An arginine stands on a loop of our target, next to a helical cysteine, in a site that mixes charged and hydrophobic side chains. The target is a tautomerase cis-CaaD-like domain-containing protein from Aspergillaceae, and the binder is a 119-residue nanobody.

Here is the target: MSYPVYTTEEIGERNHIAIYIETVPDAAPQAIRGRLYHVVGTILMGMTYAPRDTPDPETIPGHVPGSKKKIATIAKDDLIRFEQECCEVVPPPTAQVTISGKRLDPSKPLYRCGGWIEDVKKMAFEKGIFKDEK

And here is the starting binder: EVQLVESGGGVVQPGRSLRLSCAASGFTIRQYAMSWVRQAPGKGLEWIGDIPYGGSTLYNPSLKSLVTISRDDSTNTLYLQMNSLRAEDTAIYYCAKHDGLFGENLDLWGKGTLVTVSS

The predicted pose of the binder on its target:
Amino acid sequence: MSYPVYTTEEIGERNHIAIYIETVPDAAPQAIRGRLYHVVGTILMGMTYAPRDTPDPETIPGHVPGSKKKIATIAKDDLIRFEQECCEVVPPPTAQVTISGKRLDPSKPLYRCGGWIEDVKKMAFEKGIFKDEK
Amino acid sequence: EVQLVESGGGVVQPGRSLRLSCAASGFTIRQYAMSWVRQAPGKGLEWIGDIPYGGSTLYNPSLKSLVTISRDDSTNTLYLQMNSLRAEDTAIYYCAKHDGLFGENLDLWGKGTLVTVSS
Repeated sequence: MSYPVYTTEEIGERNHIAIYIETVPDAAPQAIRGRLYHVVGTILMGMTYAPRDTPDPETIPGHVPGSKKKIATIAKDDLIRFEQECCEVVPPPTAQVTISGKRLDPSKPLYRCGGWIEDVKKMAFEKGIFKDEK
Repeated sequence: EVQLVESGGGVVQPGRSLRLSCAASGFTIRQYAMSWVRQAPGKGLEWIGDIPYGGSTLYNPSLKSLVTISRDDSTNTLYLQMNSLRAEDTAIYYCAKHDGLFGENLDLWGKGTLVTVSS
């Protein structure tokens, strides 16, 4: 049994990006339908990996219209591999700026939720956990 | 007008408990992730915890056993409960609003409330 894998966005100054895996497609959209994988926090304080069960992201206030895009499928037996071998392996973004916005290490580009999501996606495809959609 | 106002600070004895409040106006608190942050004299900002939309509250591991963050949507107020206060908990305590349900930026800060733990 396989589930669809999406990226999805929530509105902000820089949109928040997450991976959503729809594991209960028969549930009502406002009921729990899947699991969201993301980091939360700030680059001022550091971010934390915080997966959670969720309704369809399209029903959540602040969802960016049109941003829920299918990127892969995942086998049911690979859900734990995705969490343990990808999400829990890629370090969450650390504190990178002072309160005034000055970079703590000017030689490094800022690493945010989008970067974390890209690294997790790459690892999941490389390990064969996410299957391409053609 | 959009603002956050912290209250409940003051001088307390070591070992006591204190609850801080953060009243929000001009926006609906449950539509945003919210944070508590503190700054002790002469030190940098220290994250206490976040309460995100729909998720469990996240805490700084070094403070997890000492603090509880909650909110009351009916009064549009965020709370910080602190227990077993120590001298090193002396700080200005701020609440802050994230720029979305899971936003990465703190785009609104309160003015802070001073907590002094002194015998």

The structures and binding changes I'll describe were all computed, and none was measured. Numbering runs sequentially along each chain, rather than by an antibody scheme.

## Round 1: Y53V+G55D

We began in the binder's CDR2, where Tyr53 and Gly55 had no assignable partners because the starting design could not be placed reliably. The Y53V+G55D variant's affinity was estimated to be lower than that of the start, which remained the running best. Its placement was uncertain too, so contacts offered no explanation.

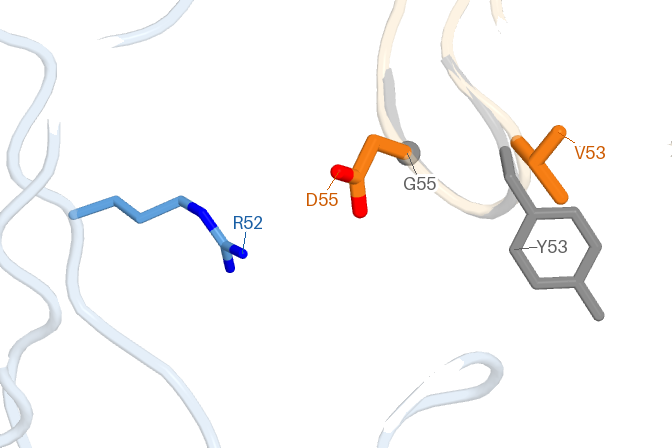
Y53V+G55D near target Arg52, with the old binder overlaid on the new pose, old side chains gray, new ones orange and target residues blue. In every panel, a dashed line is a polar contact in that particular model; the text follows the consensus of the predictions, so the two can differ.

## Round 2: F102Y+N105D

Next came Phe102 and Asn105 in CDR3, likewise without known partners. The complex bearing F102Y+N105D was predicted to be far tighter, and this became the running best.

Now a clear pose appeared. Tyr102 nestled against target Glu10, His16, His38 and Val40 and hydrogen-bonded to Arg52, while binder Asp105 formed a salt bridge with target Arg112, our opening arginine. The added hydroxyl and carboxylate plausibly anchored the loop at two points.

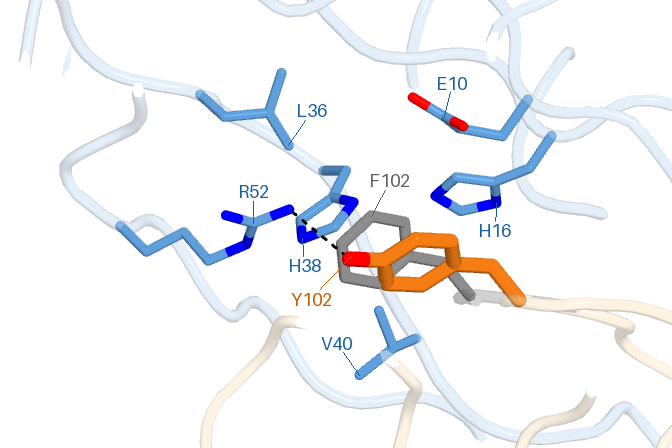
F102Y among target Glu10, His16, Leu36, His38, Val40 and Arg52.

## Round 3: H98S+D99K

Binder His98 grazed target Gly41 and Thr42, and binder Asp99 lay against target Glu13, their backbones hydrogen-bonded. Once H98S+D99K was introduced, the nanobody became a far weaker binder in the prediction. No reliable pose remained, perhaps because these residues had helped shape CDR3.

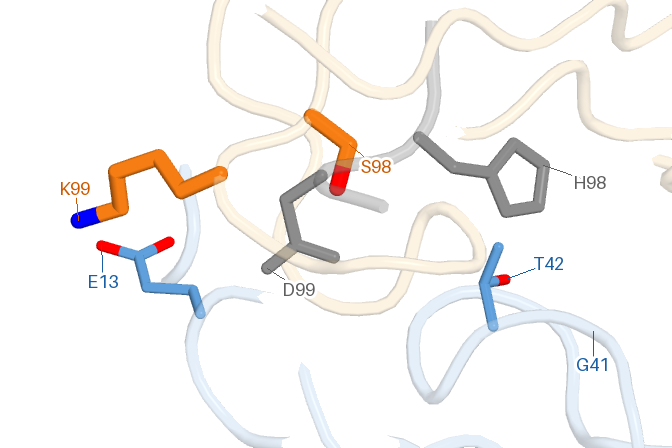
H98S+D99K with target Glu13, Gly41 and Thr42.

## Round 4: G55W+E104L

Binder Gly55 just brushed target Arg52. Binder Glu104 was busier: it rested against target Met47, Arg112 and Cys113, salt-bridged to Arg112, and hydrogen-bonded to the backbones of Ile43 and Cys113. When G55W+E104L entered the running best, predicted binding declined sharply. The pose became uncertain. Leucine cannot supply a salt bridge, and tryptophan may have been too bulky.

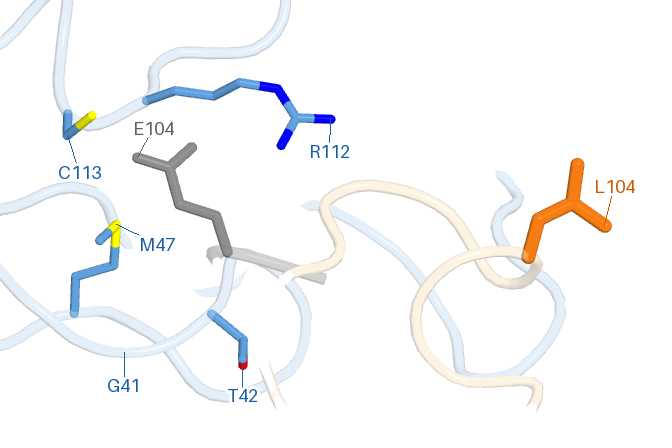
E104L overlaid on the earlier pose, near target Met47, Arg112 and Cys113.

## Round 5: L58M+D105W

Binder Leu58 touched target Val40 and Ala50, while binder Asp105 paired with target Arg112. The L58M+D105W variant, set against the running best, was predicted to be a much weaker binder. It had no dependable placement; losing the charge pair was one plausible cause.

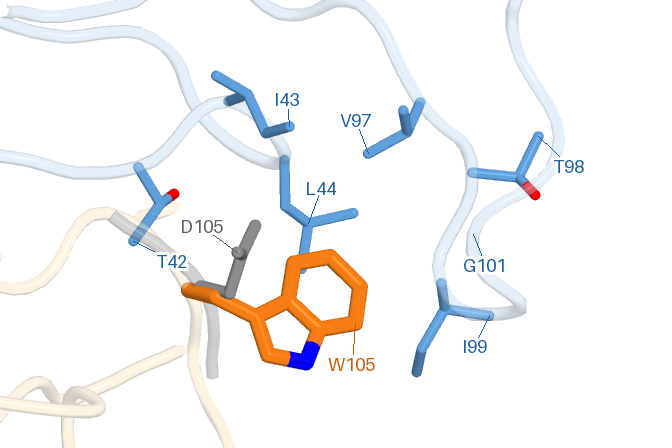
D105W with target Thr42, Ile43, Leu44 and Ile99.

## Round 6: P52F+L106I

Pro52 in CDR2 had no consistent partner, and Leu106 in CDR3 leaned on target Thr42. Judged against the running best, the P52F+L106I variant's modelled hold was far firmer, and both substitutions were carried forward.

Phe52 reached target Val40, and Ile106 kept the Thr42 contact. Binder Leu58 and His98 also settled against target Thr48 and Thr42, respectively. An aromatic ring covering a hydrophobic valine probably helped, though either substitution could have improved the fit.

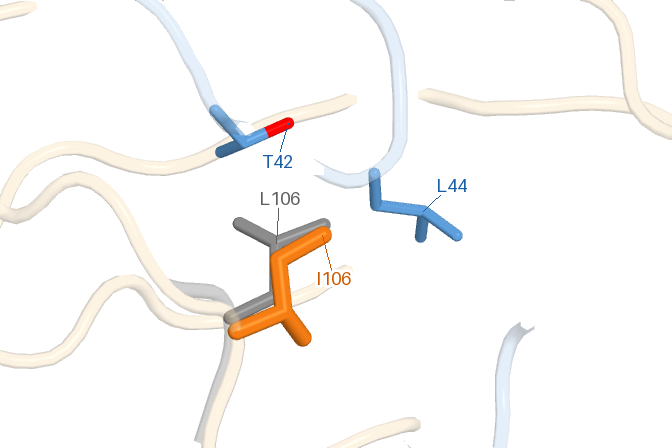
L106I beside target Thr42 and Leu44.

## Round 7: D99S+Y102F

Binder Asp99 adjoined target Glu13, and binder Tyr102 sat by the target histidines, bonded to Arg52. The D99S+Y102F variant's affinity was estimated to be lower than that of the running best.

Phe102 preserved the ring contacts but lacked the hydroxyl for that bond. Ser99 kept the backbone bond without the packing, and binder Asp107 came near the like-charged target Glu13. Any of these could have contributed.

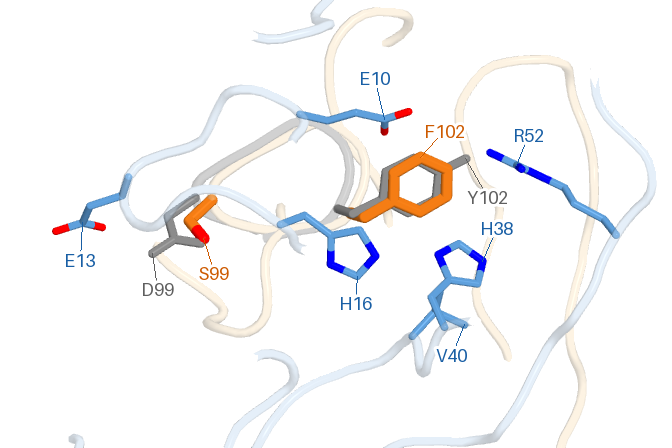
D99S+Y102F with target Glu10, Glu13, His16, His38, Val40 and Arg52.

## Round 8: F52I+E104Q

Binder Phe52 covered target Val40, and binder Glu104 paired with target Arg112. The complex bearing F52I+E104Q was predicted to be far looser than with the running best.

Ile52 still reached the valine, and Gln104 retained the glutamate's contacts except the salt bridge, suggesting that charge mattered. But binder Tyr102 also lost its bond to target Arg52, so I can't single out one cause.

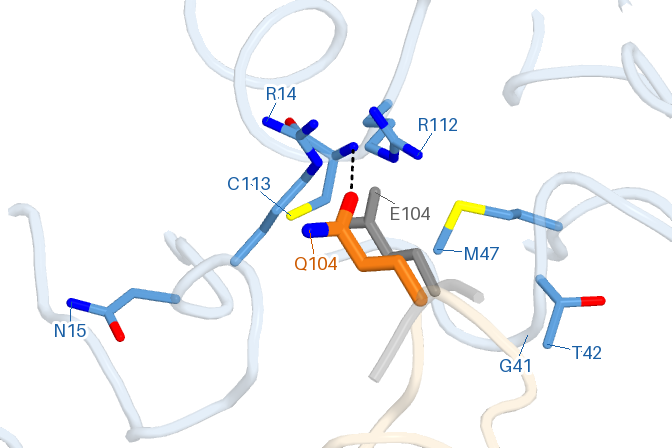
E104Q with target Met47, Arg112 and Cys113.

## Round 9: G100Q+E104L

Binder Gly100 skimmed target Ile11 and Gly12, while binder Glu104 held its network around target Arg112. With G100Q+E104L, the nanobody became a far weaker binder by prediction. As in the earlier pair containing E104L, no trustworthy pose emerged. That cast suspicion on the leucine, although glutamine might also have crowded the loop.

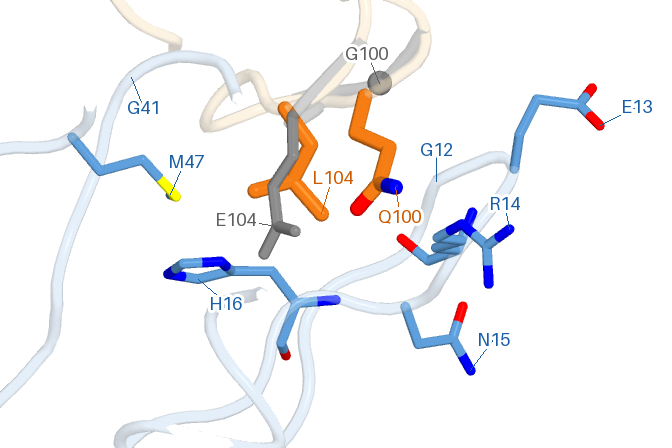
G100Q+E104L overlaid on the earlier pose, near target Gly12, Glu13, Gly41 and Met47.

## Round 10: S56T+L58E

Back in CDR2, Ser56 made no lasting contact, and Leu58 lay on target Thr48. When S56T+L58E was introduced, computed binding improved, giving a new running best.

Thr56 also lacked a steady partner, while Glu58 rested against target Ala50. No new salt bridge appeared, and this exchange of contacts did not clearly explain the gain.

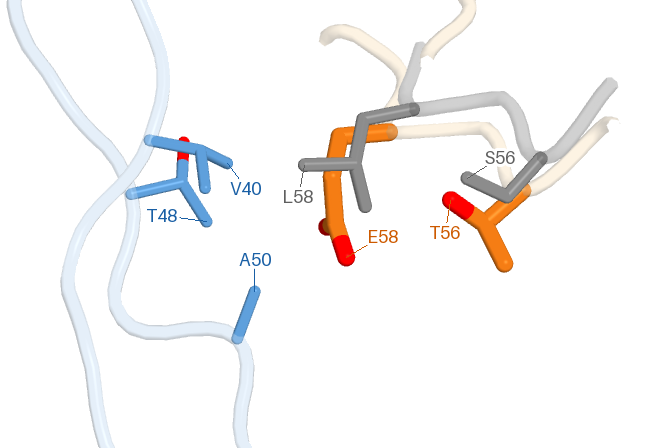
S56T+L58E with target Val40, Thr48 and Ala50.

## Round 11: D99H+L101T

Binder Asp99 held target Glu13, and binder Leu101 lightly touched target Glu10, Ile11, Pro61 and Gly62. The D99H+L101T variant, set against the running best, was predicted to bind far more weakly.

His99 stayed against Glu13 but lost the backbone bond, and Thr101 no longer reached Pro61 or Gly62. Binder His98 left target Thr42, and binder Asp105 approached the negative Glu13. CDR3 had probably shifted unfavorably.

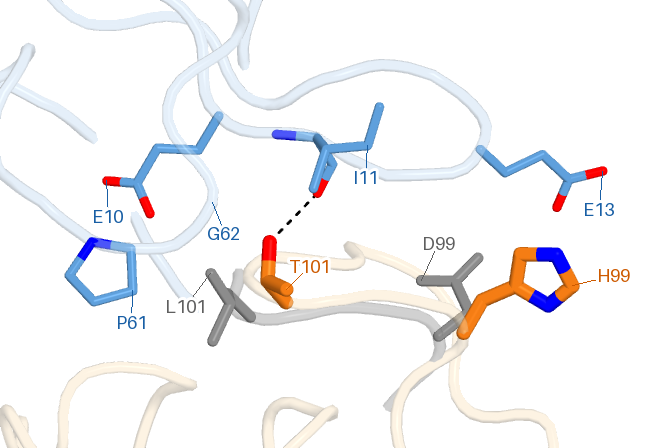
D99H+L101T with target Glu10, Ile11, Glu13, Pro61 and Gly62.

## Round 12: L101G+G103E

This pair changed the lightly engaged binder Leu101 along with Gly103, which brushed target Gly41 and Thr42. Judged against the running best, the L101G+G103E variant's predicted hold was far looser.

Yet Glu103 gained a salt bridge to target Arg14 and hydrogen bonds to the nearby backbone. Meanwhile, binder Glu58, His98 and Asp99 all lost packing. Attractive new contacts may have come at the expense of the established fit.

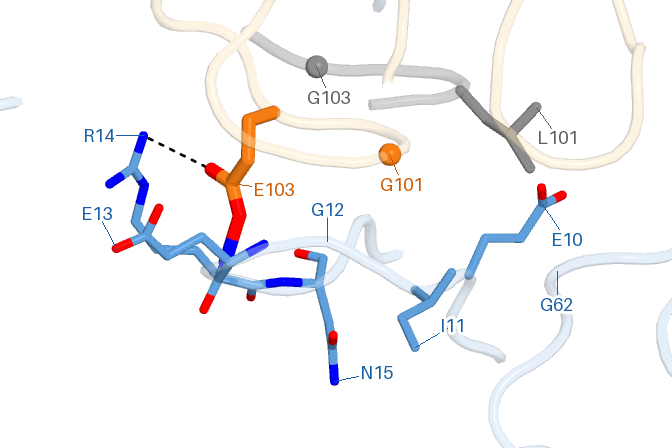
L101G+G103E with target Ile11, Gly12, Glu13 and Arg14.

## Round 13: L101F+E104G

Binder Leu101 only just reached target Pro61 and Gly62, whereas binder Glu104 was closely engaged with target Arg112 and its neighbors. The L101F+E104G variant's affinity was estimated to be far below that of the running best.

Phe101 settled onto Pro61 and Gly62, but Gly104 made only a backbone bond, to target Gly41. The extra packing apparently could not replace the glutamate's network.

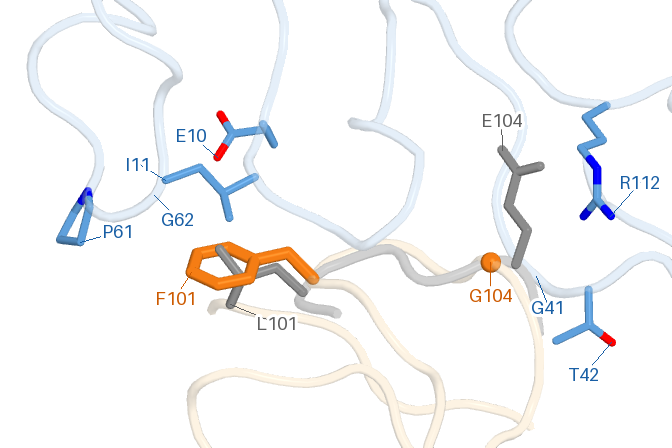
L101F+E104G with target Gly41, Pro61, Gly62 and Arg112.

## Round 14: F52I+D99S

Here binder Phe52 and Asp99 started out against target Val40 and Glu13, respectively. The complex bearing F52I+D99S was expected to be much looser than with the running best.

Both replacements touched the same partners, but the backbone bond to Glu13 disappeared, and binder Asp105 drew near that negative side chain. Both pairs containing F52I fared badly, hinting that merely reaching the valine was insufficient.

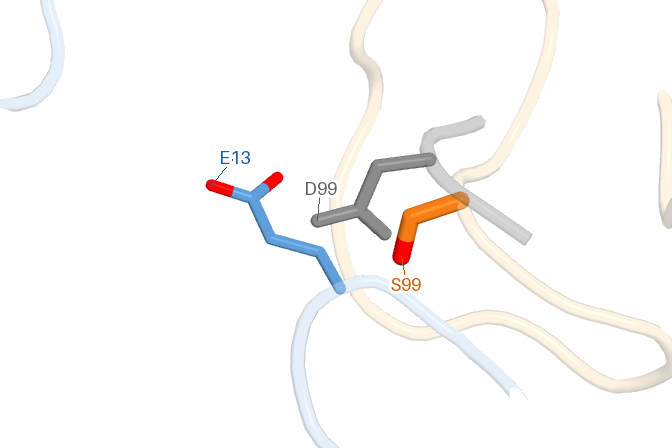
D99S beside target Glu13.

## Round 15: H98L+D99S

Binder His98 rested on target Thr42, with binder Asp99 again bonded to target Glu13. Once H98L+D99S was introduced, the nanobody was predicted to become a far weaker binder.

Leu98 contacted target Gly41 and Thr42, but Ser99 scarcely reached Glu13, and binder Glu58 left target Ala50. Every pair replacing Asp99 had lost ground, so I suspect it helped position the loop's backbone.

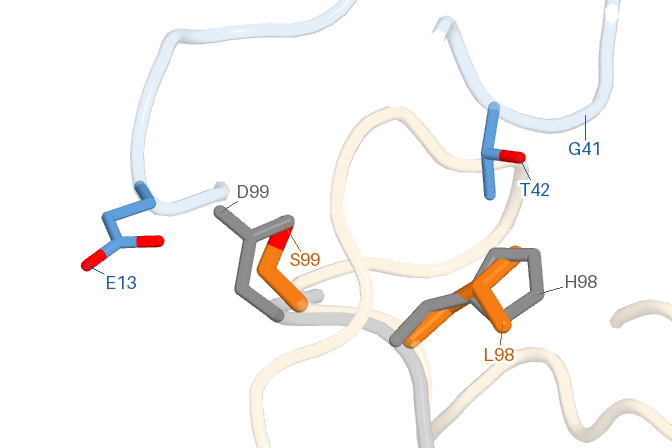
H98L+D99S with target Glu13, Gly41 and Thr42.

## Round 16: L101R+G103Y

Binder Leu101 and Gly103 made only glancing contacts, including target Pro61 and Gly41, respectively. When L101R+G103Y entered the running best, modelled binding fell steeply. The binder could no longer be placed reliably. Both pairs that enlarged Gly103 fared poorly, suggesting limited room, although both also changed Leu101.

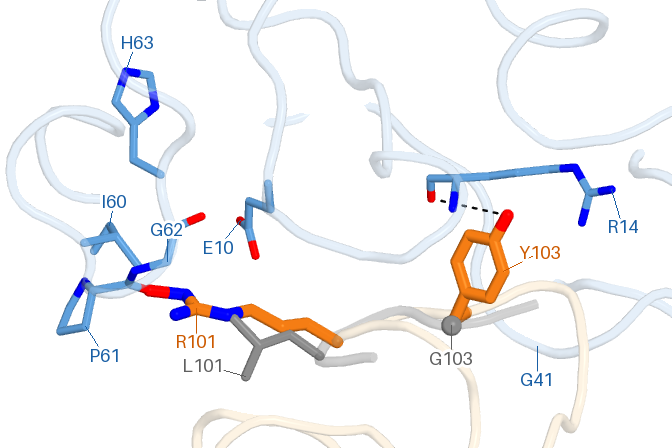
L101R+G103Y with target Glu10, Arg14, Gly41, Pro61 and Gly62.

## What this target wants

The best design overall came from round 10. It carried P52F+S56T+L58E+F102Y+N105D+L106I and was predicted to bind far better than the start.

Here is its sequence: EVQLVESGGGVVQPGRSLRLSCAASGFTIRQYAMSWVRQAPGKGLEWIGDIFYGGTTEYNPSLKSLVTISRDDSTNTLYLQMNSLRAEDTAIYYCAKHDGLYGEDIDLWGKGTLVTVSS

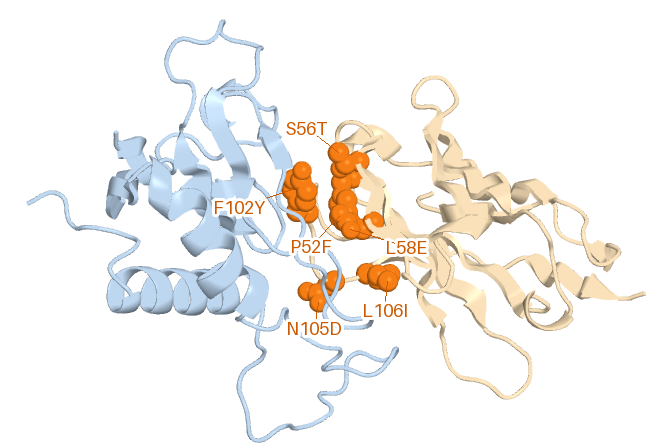
The final complex, with the target pale blue, the binder pale orange and side chains that differ from the start as orange spheres.

Because substitutions came in pairs, preferences at single positions remain inferences. In CDR3, the predictions favored tyrosine at 102, with its ring against target His16, His38 and Val40 and a hydrogen bond to Arg52. They favored acidic side chains at binder 104 and 105, facing target Arg112, and aspartate at 99, its backbone bonded to target Glu13.

Around those anchors, the favored binder placed an aromatic Phe52 on target Val40, His98 and Ile106 on target Thr42, and Glu58 on target Ala50. Its Tyr53 met target Ile60 and Pro61. The framework added hydrophobic cover, with Leu45 and Trp47 on target Met45, and Trp109 on target Leu44 and Ile99.

The predictions disfavored pairs that removed either acid facing the arginine, replaced Asp99 or Phe52, dropped the Tyr102 hydroxyl, or enlarged Gly103, even when new contacts appeared in return.